# A minibinder for a peptidase M15C domain

The target is a peptidase M15C domain-containing protein from Granulicella aggregans.

Target sequence: MDPRSETALSSVCPEFATKVRAASDALNADGTFILVVSGLRSADEQNALYAQGRTTTGKIVTNAKAGQSMHNYGLAADIVPYTTGNSGQVNWNASTPQFQHMVAAMKAQGLEWGGDWKGSLGDFDHFQLTELPASPSIAMRTDYGAGPADLSAIWDKATTGAYAV

Starting binder sequence: MDEELLENILELMKEYGFSKEQIEKAKEIFIKVAKKYGKSYKDFYFNFMNKFSKEIGVDESDLALLAVSIIKDIIKEYYEEQQ

Co-folded model of the target and the binder:
Amino acid sequence: MDPRSETALSSVCPEFATKVRAASDALNADGTFILVVSGLRSADEQNALYAQGRTTTGKIVTNAKAGQSMHNYGLAADIVPYTTGNSGQVNWNASTPQFQHMVAAMKAQGLEWGGDWKGSLGDFDHFQLTELPASPSIAMRTDYGAGPADLSAIWDKATTGAYAV
Amino acid sequence: MDEELLENILELMKEYGFSKEQIEKAKEIFIKVAKKYGKSYKDFYFNFMNKFSKEIGVDESDLALLAVSIIKDIIKEYYEEQQ
Repeated sequence: MDPRSETALSSVCPEFATKVRAASDALNADGTFILVVSGLRSADEQNALYAQGRTTTGKIVTNAKAGQSMHNYGLAADIVPYTTGNSGQVNWNASTPQFQHMVAAMKAQGLEWGGDWKGSLGDFDHFQLTELPASPSIAMRTDYGAGPADLSAIWDKATTGAYAV
Repeated sequence: MDEELLENILELMKEYGFSKEQIEKAKEIFIKVAKKYGKSYKDFYFNFMNKFSKEIGVDESDLALLAVSIIKDIIKEYYEEQQ
């Protein structure tokens, strides 16, 4: 797996990382390789993005504060396949057979794909643990609180179905 | 033309320290893709992200990878506001 992908997975929920790595291993066996574009986004990073166009210069780029993105919880990742080999150009087009092959491998590990979400435009590179809402629930935001001390308690709840919808 | 979306992307690239050459290239890509595909979220998203990541070189730095992850969210947020 690309070193940047390993770095991204080192900061997310261990059970989630294990499932992504298992999907990657299955994909690598037939010559498909993935790039984890993003994993955990810290409260500070999210709040800095939120501040843009509000209390800092620039244009508004997000309406999500810290705790309002699944990426703040280390329970989701953005993932795309390489067009060929394990480096160079990546493929963002979810309508292609290659991309769908990656999606199938992730689902085989029990991961949920944002491209399946009905009633939305779709989040085509987004994968997360199952039995979680598409966006952080009130319960999740309550447990996230005013900022991150430690995500391990949230991960314990996520992996035992406590946030299931 | 979705000038607000373009400005958001270019301001993010400036904040992340992309060169003037890279920013101008992103602007060129955006204008071409938006002119042809701007009415469809999926068509714009797939074409812009493929072309942007290829031309700006997402494989060349961790900075580029982080920027790409935020830019795709900016695009999605923009089109959701158009719903």

All structures and outcomes here are computed predictions, and none has been confirmed by experiment.

## Around the target's aspartates

The first candidate combines E11L and K72I, and it is predicted to bind the target less avidly than the running best, at this point the starting design. In binder helix 4, Lys72 forms salt bridges with the target's Asp78, Asp123 and Asp125. Isoleucine still rests against target Trp92 and Asp125 but cannot offset any negative charge. In helix 1, Leu11 meets target Gly58, which Glu11 only grazes. The lost salt bridges are the likelier cause, although the changes are not tested separately.

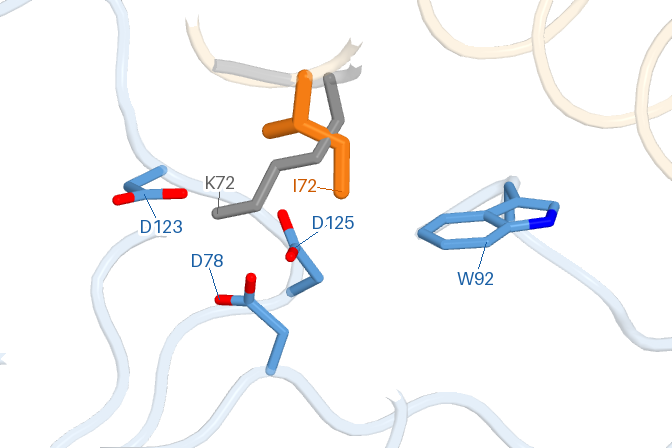
K72I near target Asp78, Trp92, Asp123 and Asp125, with the old side chain in gray, the new one in orange and target residues in blue. The close-ups each come from a single predicted structure, whose polar contacts are dashed; a bond that most other predictions lack is treated as absent in the text.

Against the target, the Y45R form is predicted to perform better than the running best. Tyr45, in binder helix 3, lies against target Phe124. Arginine trades that aromatic contact for salt bridges with target Asp123 and Asp125, suggesting that this acidic patch welcomes positive charge beyond what Lys72 supplies. Elsewhere, binder Glu15 gains a hydrogen bond to target Thr57. Y45R is carried forward.

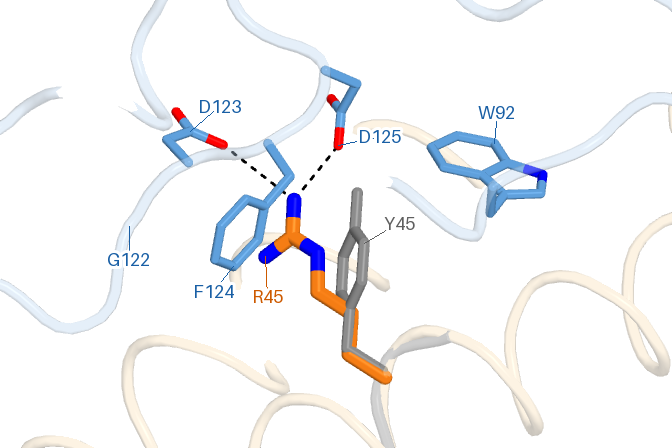
Y45R beside target Asp123, Phe124 and Asp125.

## Binder helix 1

The predicted binding outcome for E15A, compared with the running best, is a wash. Alanine cannot make Glu15's hydrogen bond to target Thr57 and only brushes target Gln52. That bond therefore seems to be worth little, which also points to the salt bridges as the source of the Y45R gain. Glu15 stays.

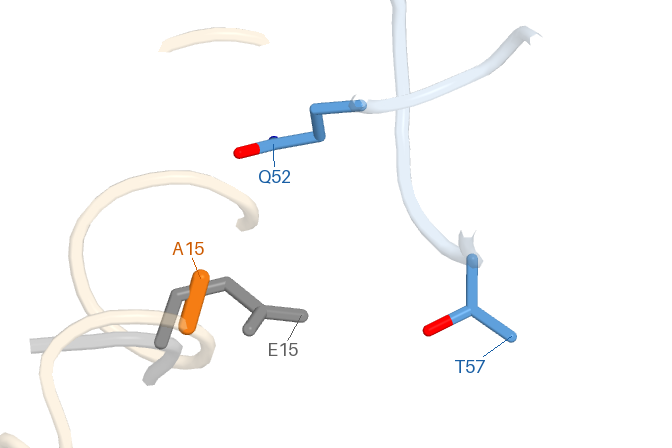
E15A near target Gln52 and Thr57.

The N8M candidate is expected to bind about as well as the running best. Binder Asn8 leans on target Lys59 and hydrogen-bonds to the backbone of target Ile60, whereas methionine makes only glancing contact with this loop. A polar contact from helix 1 again looks dispensable, perhaps because water can satisfy the same groups. The change is not kept.

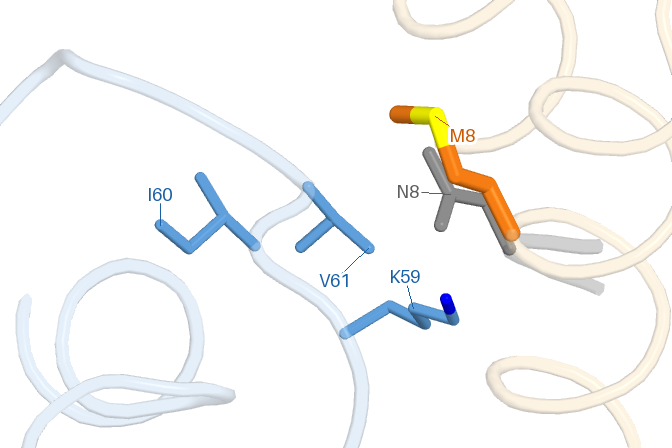
N8M beside target Lys59, Ile60 and Val61.

## Binder helix 4 and its neighbours

The form carrying D62E and S69M, both in helix 4, is predicted to perform worse than the running best. Binder Asp62 is only just in reach of target Arg4, and the longer glutamate finds no stable partner. Ser69 sits loosely near target Val37, Ser38, Arg41 and Asp78, while methionine presses against Val37 and Ser38. A bulky, greasy side chain may suit this largely polar spot poorly, but the contacts do not settle which change is responsible. Both are dropped.

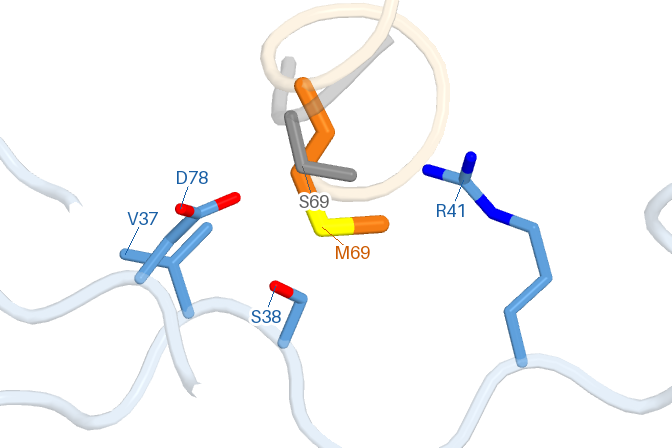
S69M among target Val37, Ser38, Arg41 and Asp78.

For V68I, the computed binding outcome relative to the running best is a wash. Valine and isoleucine at binder position 68 both touch target Trp92, so the extra methylene group appears to add nothing useful. Val68 remains.

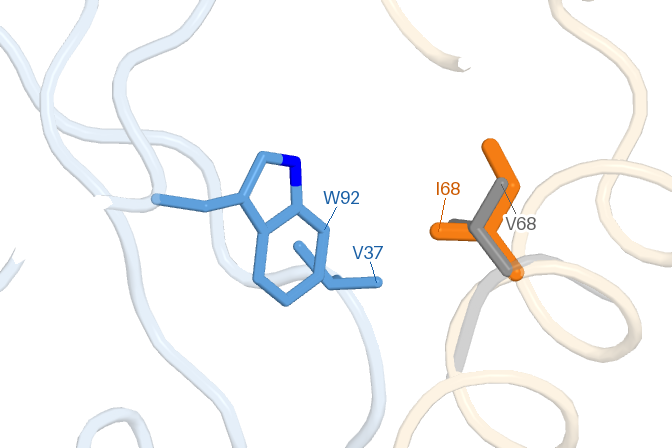
V68I near target Val37 and Trp92.

The candidate with Y41H and L65I is predicted to bind far less avidly than the running best. Tyr41, in binder helix 3, lays its ring against target Leu121 and Phe124 and hydrogen-bonds to the backbone of target Gly122. The shorter, more polar histidine hardly reaches any of them. Ile65, in contrast, keeps Leu65's contacts with target Arg4 and Val37. Losing the tyrosine is the more plausible explanation, though neither change is tried alone. Neither is kept.

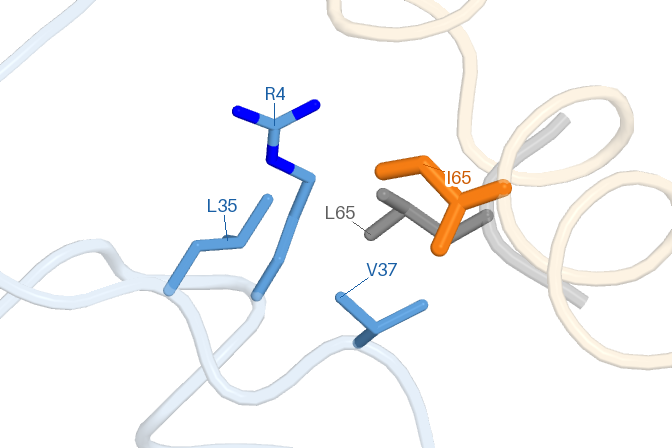
L65I near target Arg4, Leu35 and Val37.

## The target loop around Val61

The form with N8M and L12V is predicted to perform on a par with the running best. In binder helix 1, Met8 again gives up the hydrogen bond to target Ile60, this time settling against target Lys59 and Val61. Val12 also reaches Val61, whereas Leu12 only skims target Gln52. Since N8M alone makes no clear difference, the added nonpolar contact seems to buy little, and the running best stands.

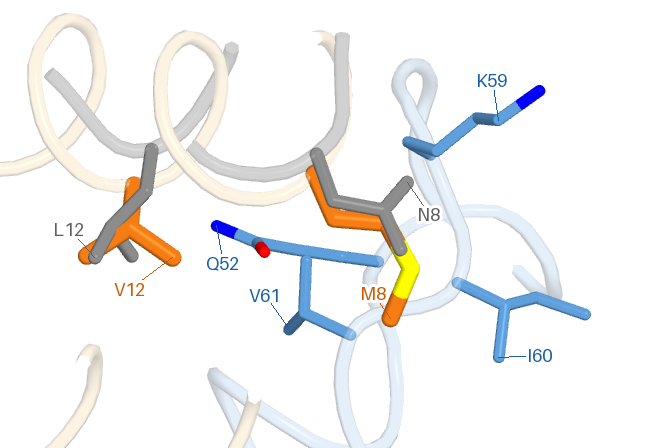
N8M and L12V near target Gln52, Lys59, Ile60 and Val61.

## Around the target's Trp92

With the running best as the point of comparison, the predicted binding outcome for F46N with D59L is a loss. Phe46, in binder helix 3, spans target Asn93, Ala94 and Phe124. Asparagine touches and hydrogen-bonds to Asn93 but leaves the other two, and neighbouring binder Arg45 loses its salt bridge to target Asp123. In the binder loop, Leu59 preserves Asp59's backbone hydrogen bond to target Arg4 and adds contact with target Val90. The new contacts may not repay the loss of the ring, but this pair cannot establish that. It is set aside.

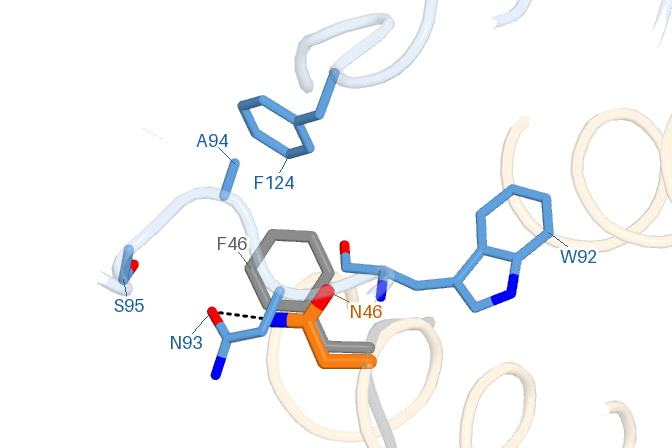
F46N near target Trp92, Asn93, Ala94 and Phe124.

The candidate with N50F and D73P is expected to bind far less avidly than the running best. The prediction cannot place it on the target with confidence, so there are no new contacts to read. Binder Asn50 lies against target Trp92 and hydrogen-bonds to its backbone, which a phenylalanine side chain cannot do. Binder Asp73 sits near the like-charged target Asp123, but proline removes that charge at the risk of kinking helix 4. Either change could be responsible, and both are dropped.

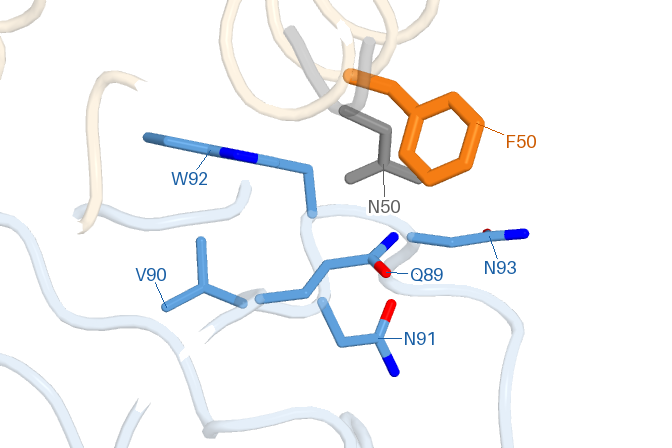
N50F beside the target stretch from Gln89 to Asn93.

## Where helices 1 and 4 meet the target

Against the target, the form with E11S and V68A is predicted to perform better than the running best. In binder helix 1, Ser11 keeps Glu11's contact with target Lys59 and adds a hydrogen bond to its backbone. Nearby, binder Leu12 now meets target Val61, and binder Glu15 rests on target Gln52 and Thr57. In helix 4, Ala68 still touches target Trp92, as valine and isoleucine do. Smaller side chains may let the helices sit more snugly, though the credit cannot be divided. Both changes join Y45R in the running best.

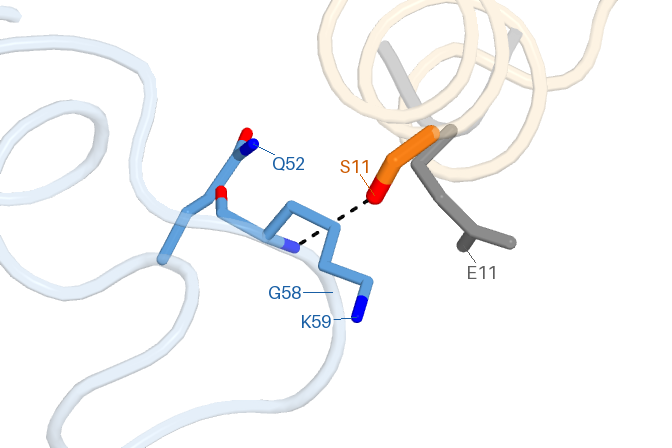
E11S near target Gln52, Gly58 and Lys59.

The computed binding outcome for E77D, compared with the new running best, is a wash. Glu77, in binder helix 4, hydrogen-bonds to target Asn63. Aspartate has the same charge but a shorter reach and makes no lasting contact, so this bond appears to contribute little. Glu77 is retained.

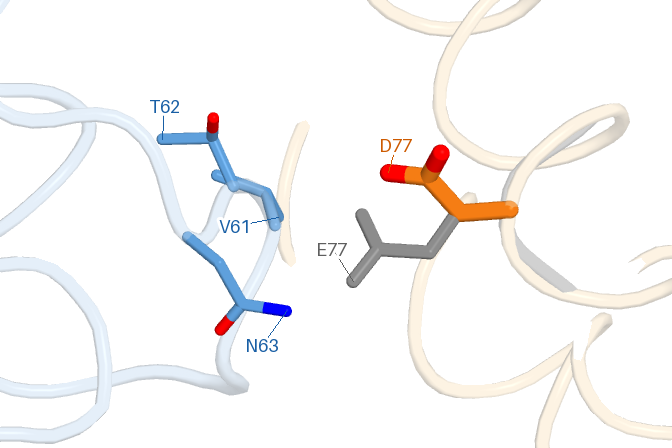
E77D near target Val61, Thr62 and Asn63.

## Nonpolar side chains of helices 3 and 4

The F46L candidate is predicted to bind less avidly than the running best. Leucine keeps contact with target Asn93 but loses Ala94 and Phe124. Binder Arg45 now touches Phe124 and, as in the F46N candidate, gives up its salt bridge to target Asp123. Being hydrophobic is apparently not enough here, and the broad ring may also help position the arginine. Phe46 stays.

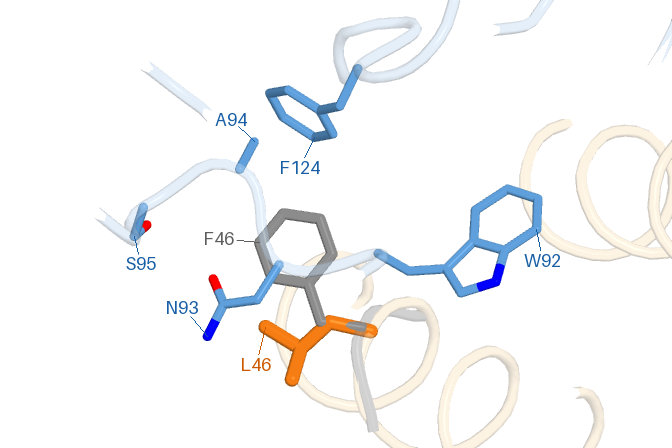
F46L near target Asn93, Ala94 and Phe124.

The I70L form is predicted to perform worse than the running best. Both side chains at this helix 4 position touch target Leu49, so the local contacts do not explain the result. Farther away, binder Val58 and Asp59 lose hydrogen bonds to target Arg4 and Gly88, respectively. Leucine's different branching may shift how the binder sits. Ile70 is kept.

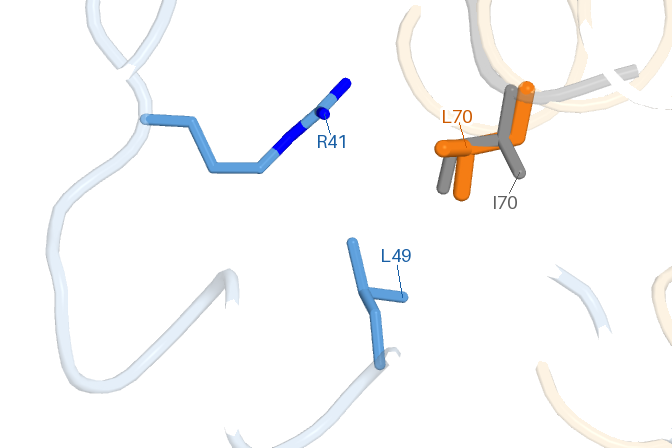
I70L near target Arg41 and Leu49.

For F46T, the predicted binding outcome relative to the running best is a loss. Of Phe46's target partners, the small threonine keeps only Asn93. Binder Arg45 gains a hydrogen bond to the backbone of target Trp92 but again loses target Asp123. Asparagine, leucine and threonine differ in polarity yet share this pattern, which suggests that the ring's size and shape are what matter. The change is not kept.

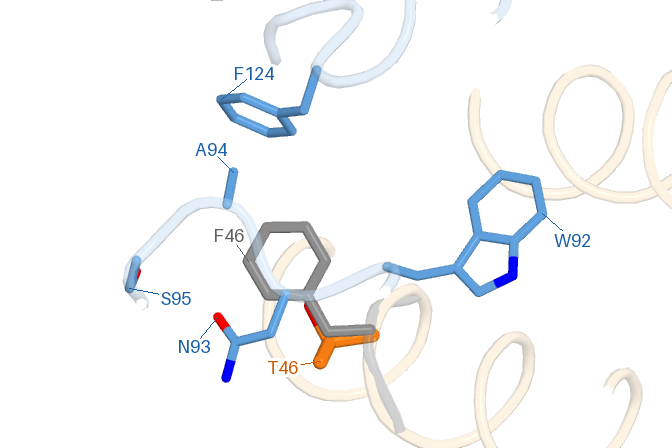
F46T near target Trp92, Asn93, Ala94 and Phe124.

## What the target wants from a binder

The best design overall carries E11S, Y45R and V68A. It is predicted to bind far better than the starting design, and its interface is modelled with confidence.

Final binder sequence: MDEELLENILSLMKEYGFSKEQIEKAKEIFIKVAKKYGKSYKDFRFNFMNKFSKEIGVDESDLALLAASIIKDIIKEYYEEQQ

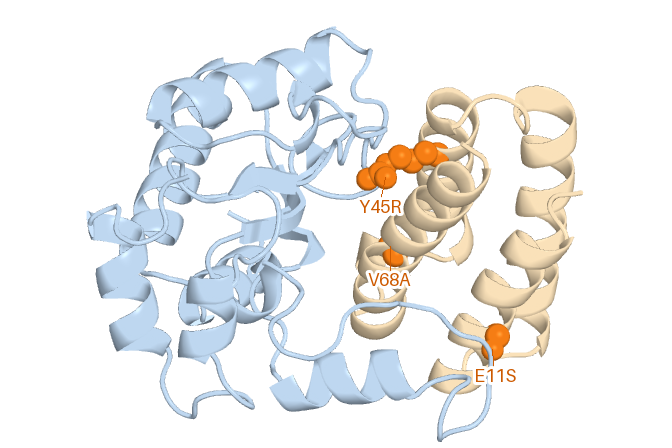
The final complex, with the target in pale blue, the binder in pale orange and side chains that differ from the start as orange spheres.

The predictions favor positive charge facing the target's aspartates: binder Arg45 for Asp123 and Asp125, and Lys72 for those and Asp78. They also favor aromatic rings around target Phe124, with binder Phe46 extending to Asn93 and Ala94, and Tyr41 reaching Leu121 and the Gly122 backbone. The evidence is firmest for Arg45 and Phe46, since positions 41 and 72 are changed only in pairs.

Binder Ile70 is preferred to leucine against target Leu49, and the small Ser11 and Ala68 are favored together. Binder Met49, Asn50 and Ser53 surround target Trp92, though their individual worth is untested. The hydrogen bonds from binder positions 8, 15 and 77 appear optional.

The predictions argue most clearly against smaller, nonaromatic side chains at binder position 46. On paired evidence, they also discourage removing the charge at 72, shortening Tyr41, adding bulk at 50 or 69, and putting proline at 73 in helix 4.